# Designing a minibinder against the L,D-transpeptidase YkuD

The target is the L,D-peptidoglycan transpeptidase YkuD (ErfK/YbiS/YcfS/YnhG family) from Alphaproteobacteria.

Target sequence: MTLTVYPDGRFEYPQGIVRCALGRGGVRAAKREGDGATPAGNYPLRRVFYRADRLTRPWTGLPVVALDTDDAWCDDPLDPHYNRRVRLPFTPSHERLWRDDSLYDIIIEIGHNDHPTRPFLGSAVFIHLARANYAPTRGCVALAPADMLDVLTLCDETTAITILAPGRPA

Starting binder sequence: QKLTKEDKKIIKEVLKIIDKIETKQEAKNVIGALYQMLWNGGMRLPAYKVLMDAVHEKKKEVKR

Every structure and outcome here comes from computer prediction, with no laboratory measurement behind it.

## Around the target's Q15, D147 and L55

The starting design is our template, the best design so far, on which each variant is built. The first replacement is K24M, in the binder's helix 2, where lysine only grazes the target's Q15. The change is predicted to hurt binding badly, and the model cannot place the variant with confidence. Methionine keeps the long chain but drops the charge, which may matter, though so light a contact does not explain the loss.

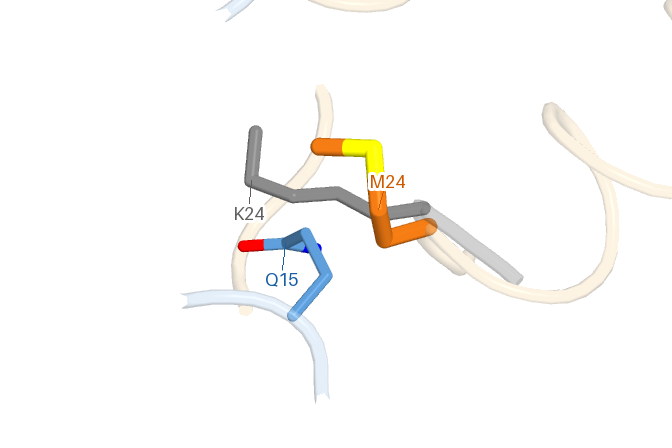
K24M overlaid on the template's pose near the target's Q15, with the old side chain in gray, the new one in orange and target residues in blue. Each close-up shows one of several predicted models, with close polar atoms joined by dashes; the discussion ignores those that don't recur across predictions.

K24Y + K59V changes the same lysine and another in helix 3, which forms a salt bridge with the target's D150 and a hydrogen bond with its T153. The predicted verdict is sharply reduced binding, with no reliable pose. Valine can make neither polar interaction, but position 24 has already proved sensitive, so either replacement could be responsible.

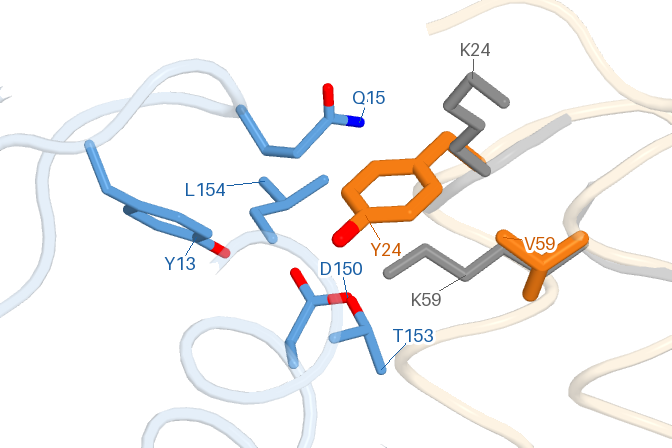
K24Y + K59V overlaid on the template's pose, with the target's Y13, Q15, D150, T153 and L154.

Y35F + L45K alters both helices. The binder's Y35 rests against the target's L55, P145 and L149, and its L45 against the target's L55 and T56. Per the model, the pair probably lowers affinity. F35 keeps the tyrosine's contacts, while K45 keeps the leucine's and adds a hydrogen bond to the backbone of the target's A52. The cost may lie in the missing hydroxyl or in placing a charge against a leucine.

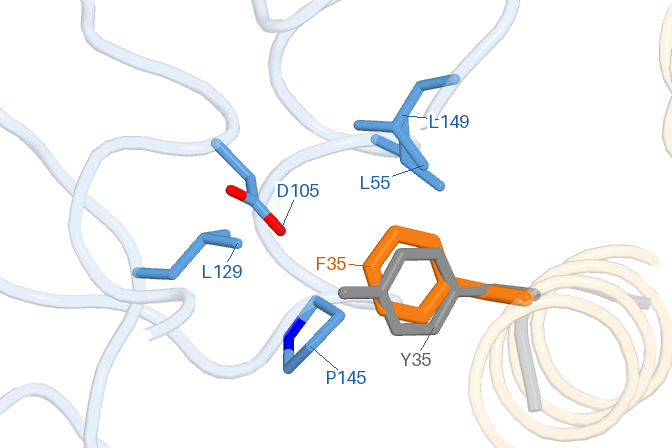
Y35F with the target's L55, D105, L129, P145 and L149.

K28R replaces a well-connected lysine in helix 2. It hydrogen-bonds to the target's Y13, forms a salt bridge with D147 and lies against both D147 and D150. Versus the template, the variant is predicted to bind far worse, and its position on the target becomes uncertain. Charge alone seems insufficient: arginine's broad, flat tip may not fit where lysine's compact amine does.

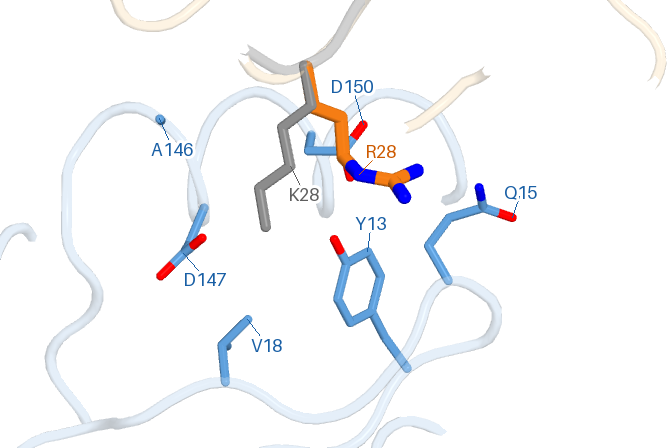
K28R overlaid on the template's pose, with the target's Y13, Q15, V18, A146, D147 and D150.

L45D returns to the helix 3 leucine that covers the target's L55 and T56. The change is expected to hurt binding severely, and no dependable complex emerges. Aspartate is short and costly to pull out of water, which probably makes it a poor partner for this nonpolar spot.

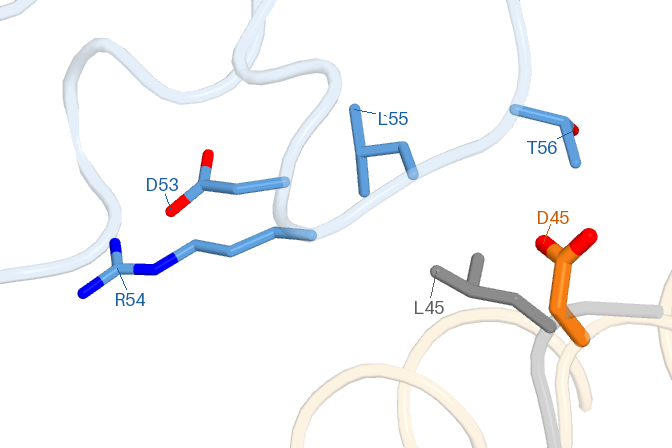
L45D beside the target's D53, R54, L55 and T56.

K24Y + K28N replaces the binder lysine near the target's Q15 and the one that links to its Y13 and D147. The computed verdict is greatly reduced binding, with no trustworthy pose. Asparagine cannot form the salt bridge, but K24Y could also account for the loss.

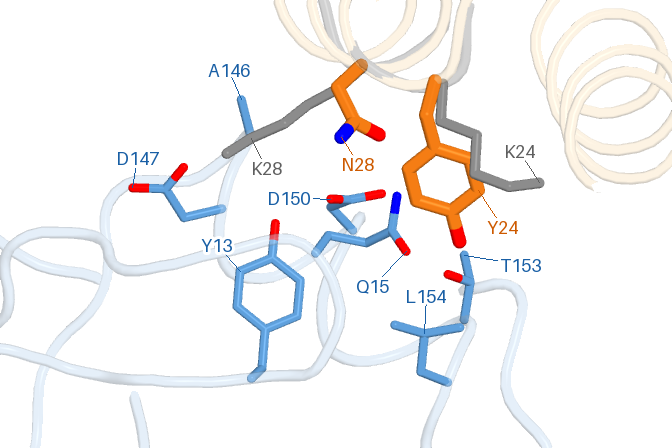
K24Y + K28N overlaid on the template's pose, with the target's Y13, Q15, A146, D147, D150, T153 and L154.

## Helix 3 along the target's W59 and D150

In E57R + K59R, the outgoing glutamate leans on the target's W59, and the outgoing lysine bonds to its D150 and T153. Per the model, the pair probably boosts affinity, and it becomes the template. The binder's R59 keeps the salt bridge without the hydrogen bond to T153, while its R57 only brushes the tryptophan. These contacts do not explain the gain. Extra positive charge may suit this aspartate-bearing surface, but neither replacement can take the credit alone.

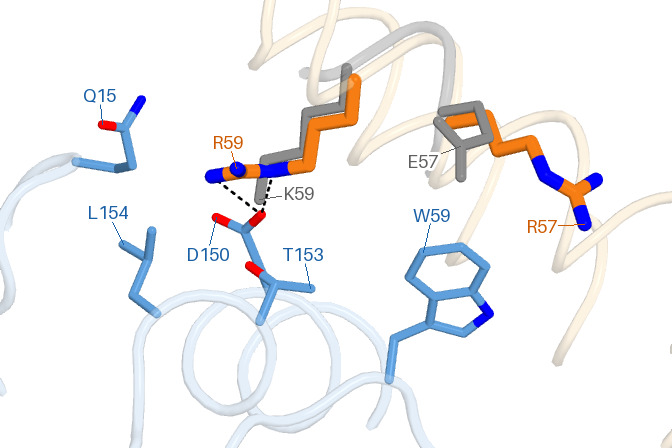
E57R + K59R with the target's Q15, W59, D150, T153 and L154.

R57H exchanges the new binder arginine at the edge of the target's W59. Versus the template, it is predicted to bind about equally well, so arginine stays. Histidine makes fuller contact with the tryptophan to no evident benefit, suggesting that this contact contributes little.

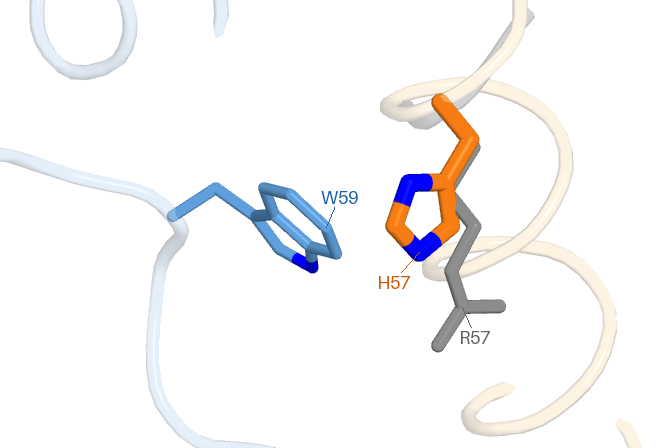
R57H beside the target's W59.

H56M + R59Q replaces the binder histidine lying against the target's W59 and the arginine paired with its D150. The change is predicted to hurt binding badly and leaves no credible pose. It removes both a ring beside the tryptophan and the charge needed for the salt bridge, and either could matter.

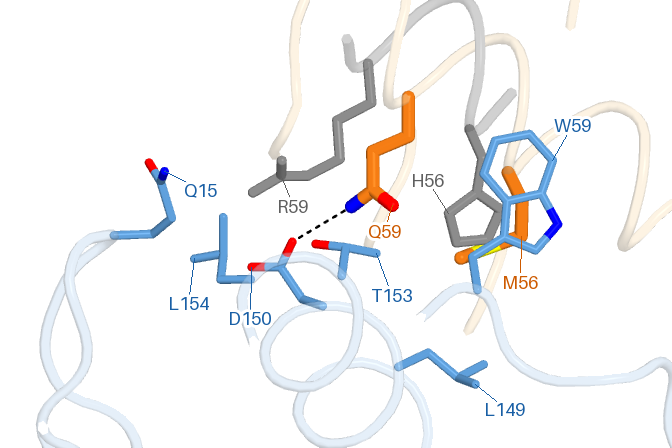
H56M + R59Q with the target's Q15, W59, L149, D150, T153 and L154.

## The target's A52–T56 loop and its surroundings

W39M replaces a bulky helix 2 residue that sits against the target's S102. The predicted verdict is improved binding, and M39 joins the template. The methionine lightly touches the target's R54 and D105, while the binder's Y35 loses contact with the target's L55. Added contact is thus an unlikely explanation. A slimmer, flexible side chain may simply fit between these loops more easily.

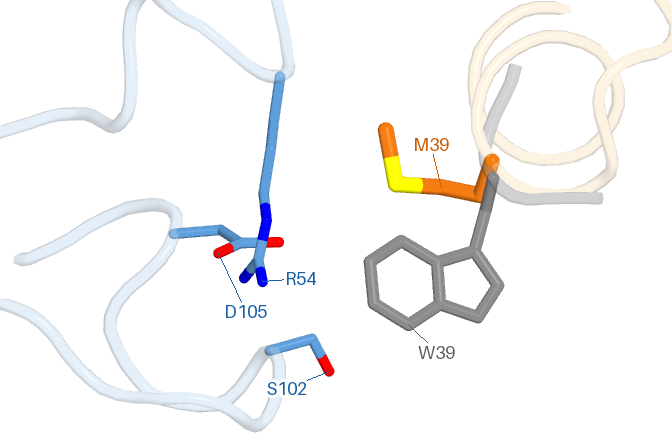
W39M with the target's R54, S102 and D105.

L45Y + M52F puts two aromatic rings into helix 3. In this template, L45 contacts the target's L55, and M52 just reaches its W59 and L149. Per the model, the pair probably lowers affinity a great deal, and the binding pose is unresolved. One or both rings may be too bulky for the space.

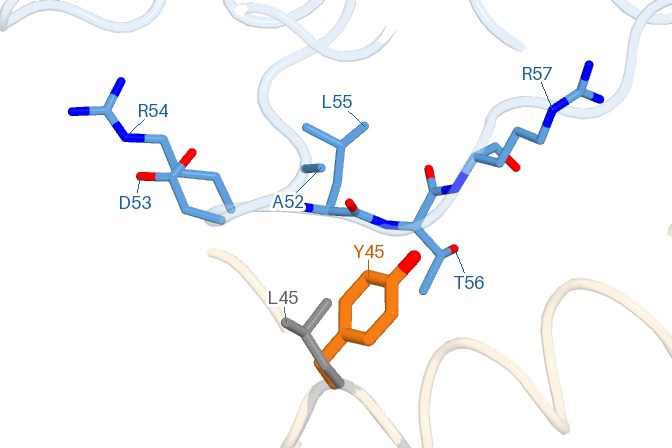
L45Y overlaid on the template's pose, with the target's A52, D53, R54, L55, T56 and R57.

D53Y + R59F replaces two charged helix 3 residues. The binder's D53 touches and hydrogen-bonds to the target's W59, and its R59 pairs with the target's D150. Versus the template, the variant is predicted to bind far worse and cannot be placed reliably. Aromatic bulk is probably a poor substitute for these polar links, though their separate contributions are unknown.

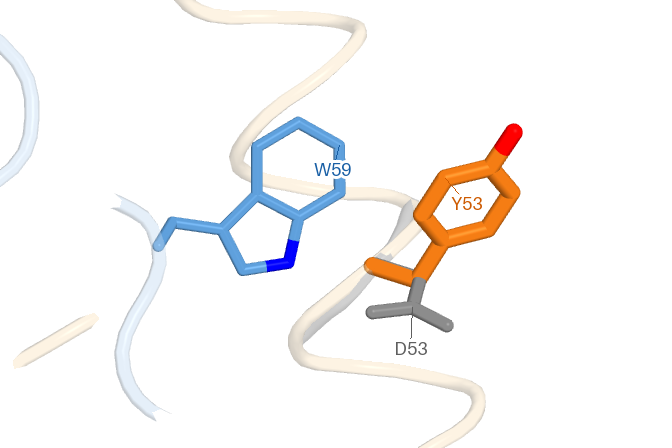
D53Y overlaid on the template's pose, beside the target's W59.

L45E again changes the binder leucine facing the target's L55. It is expected to hurt binding severely, with no convincing pose. Glutamate reaches farther than aspartate yet fares similarly, which points to the negative charge or the loss of leucine's nonpolar surface rather than to length.

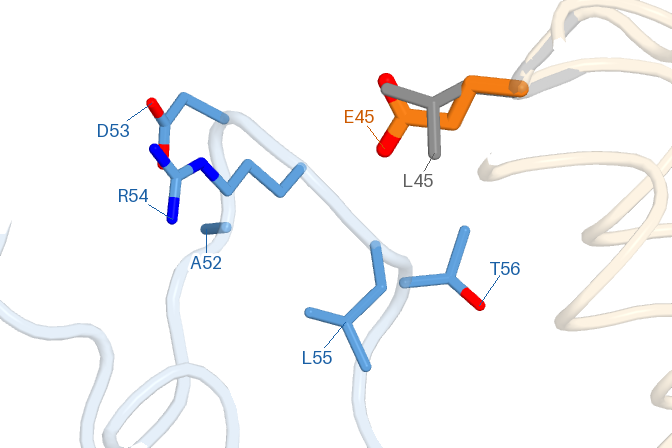
L45E overlaid on the template's pose, with the target's A52, D53, R54, L55 and T56.

I31F + L38R changes two nonpolar residues in helix 2: I31 meets the target's L149, and L38 its L55. The computed verdict is improved binding, and both replacements enter the template. F31 spreads across the target's L149, D150 and T153. R38 lies along the target's R54 and hydrogen-bonds to the backbone of its D53 and R54.

Other binder residues adjust too. K28 gains contact with the target's A146, Y35 trades L149 for L55 and gains a hydrogen bond to D105, and H56 loses contact with T153. Broader coverage of the target's helix and a grip on its loop backbone are both plausible sources of the gain.

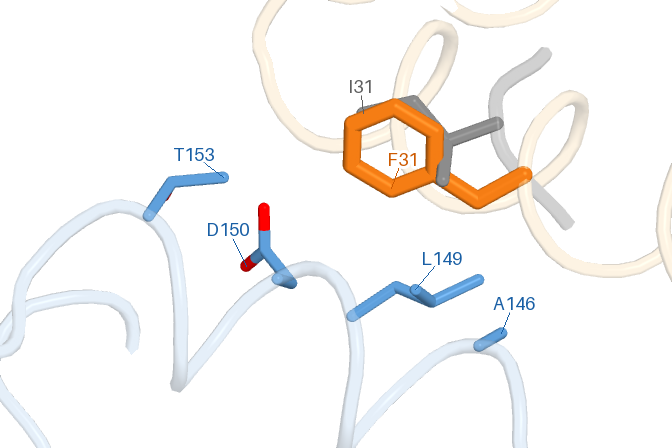
I31F with the target's A146, L149, D150 and T153.

## Along the target's P145–L154 helix and nearby loops

K28H replaces the binder lysine that now touches the target's A146 as well as Y13, D147 and D150. Per the model, it probably lowers affinity. Histidine stays against A146, D147 and D150 and hydrogen-bonds to D147 and the A146 backbone, but loses the salt bridge and the bond to Y13. Together with the arginine result, this suggests that the site needs both lysine's charge and its shape.

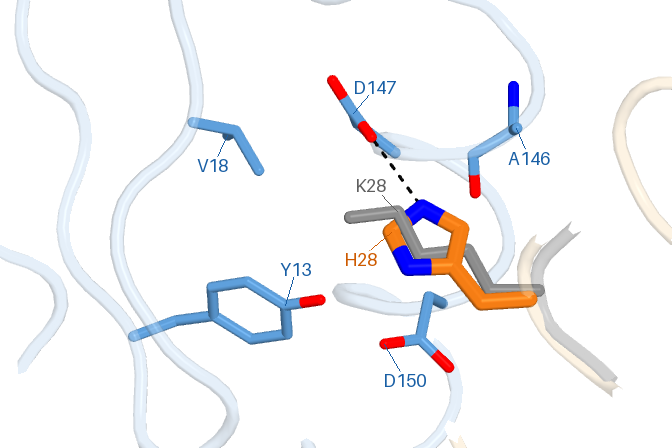
K28H with the target's Y13, V18, A146, D147 and D150.

L45M + K49I changes the helix 3 residues that contact the target's L55 and T56, respectively. Versus the template, the pair is predicted to bind worse. M45 touches the target's R54 as well as L55, but I49 hardly reaches T56. The binder's F31 also loses contact with the target's D150, and its D53 loses the hydrogen bond to the target's W59. The binder may sit slightly differently as a result of either replacement.

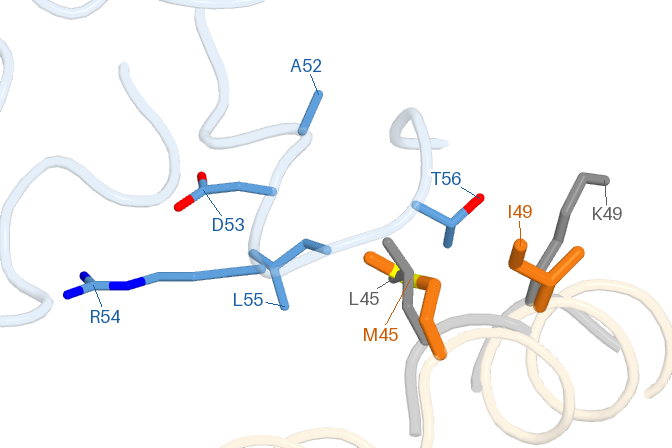
L45M + K49I with the target's A52, D53, R54, L55 and T56.

H56F changes the binder histidine resting on the target's W59. It is predicted to be roughly neutral for binding, so histidine stays. Phenylalanine keeps the tryptophan contact and also reaches the target's T153. Either flat ring seems adequate here.

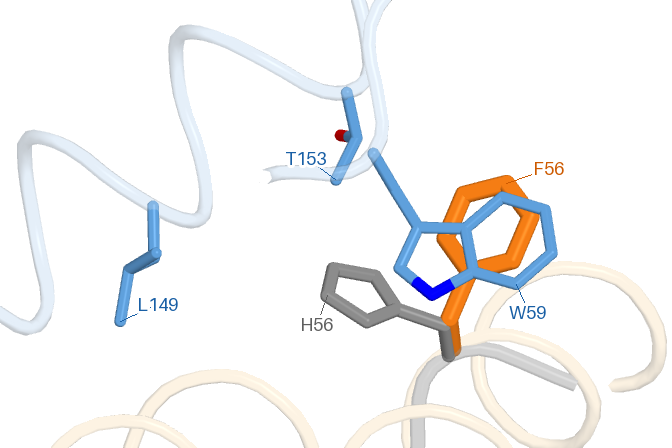
H56F with the target's W59, L149 and T153.

## The interface as a whole

The best design carries I31F + L38R + W39M + E57R + K59R. It has a confidently modelled interface and is predicted to bind far better than the starting design.

Final binder sequence: QKLTKEDKKIIKEVLKIIDKIETKQEAKNVFGALYQMRMNGGMRLPAYKVLMDAVHRKRKEVKR

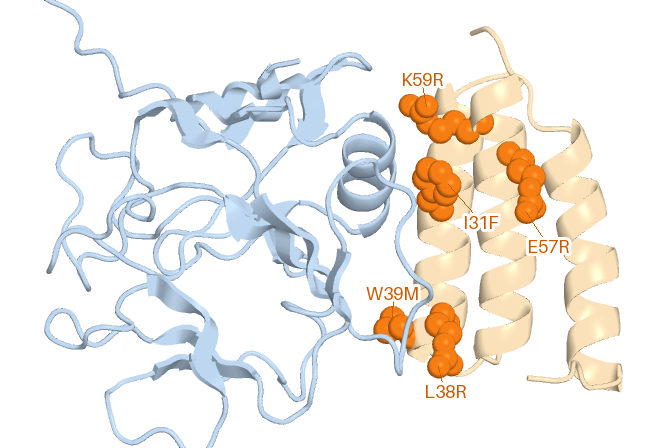
The final complex, with the target in pale blue, the binder in pale orange and the side chains that differ from the start as orange spheres.

Along the target's helix, the predictions favor positive charges facing the aspartates: lysine at binder position 28 for D147 and Y13, and arginine or lysine at 59 for D150. Between them, the best design lays F31 and M52 over the target's L149. Arginine and histidine are both disfavored at 28. Every variant that removes the charge at 59 fares much worse, though each also carries another replacement. Lysine at 24 is worth keeping despite its modest contact with the target's Q15.

Around the target's L55, the predictions favor leucine at binder position 45, where acidic residues are especially costly. Methionine is preferred to tryptophan at 39. The best design also uses Y35 to cover the target's L55, L129 and P145 and to bond with its D105, R38 to hold the loop backbone, and Y48 and K49 to meet T56. The benefit of R38 is seen only together with F31.

At the target's W59, the best design keeps the binder's D53 as a hydrogen-bond partner, and the predictions accept histidine or phenylalanine at 56 and arginine or histidine at 57. Avoid adding aromatic bulk indiscriminately: the combinations that place it at 45 and 52, or at 53 and 59, are strongly disfavored.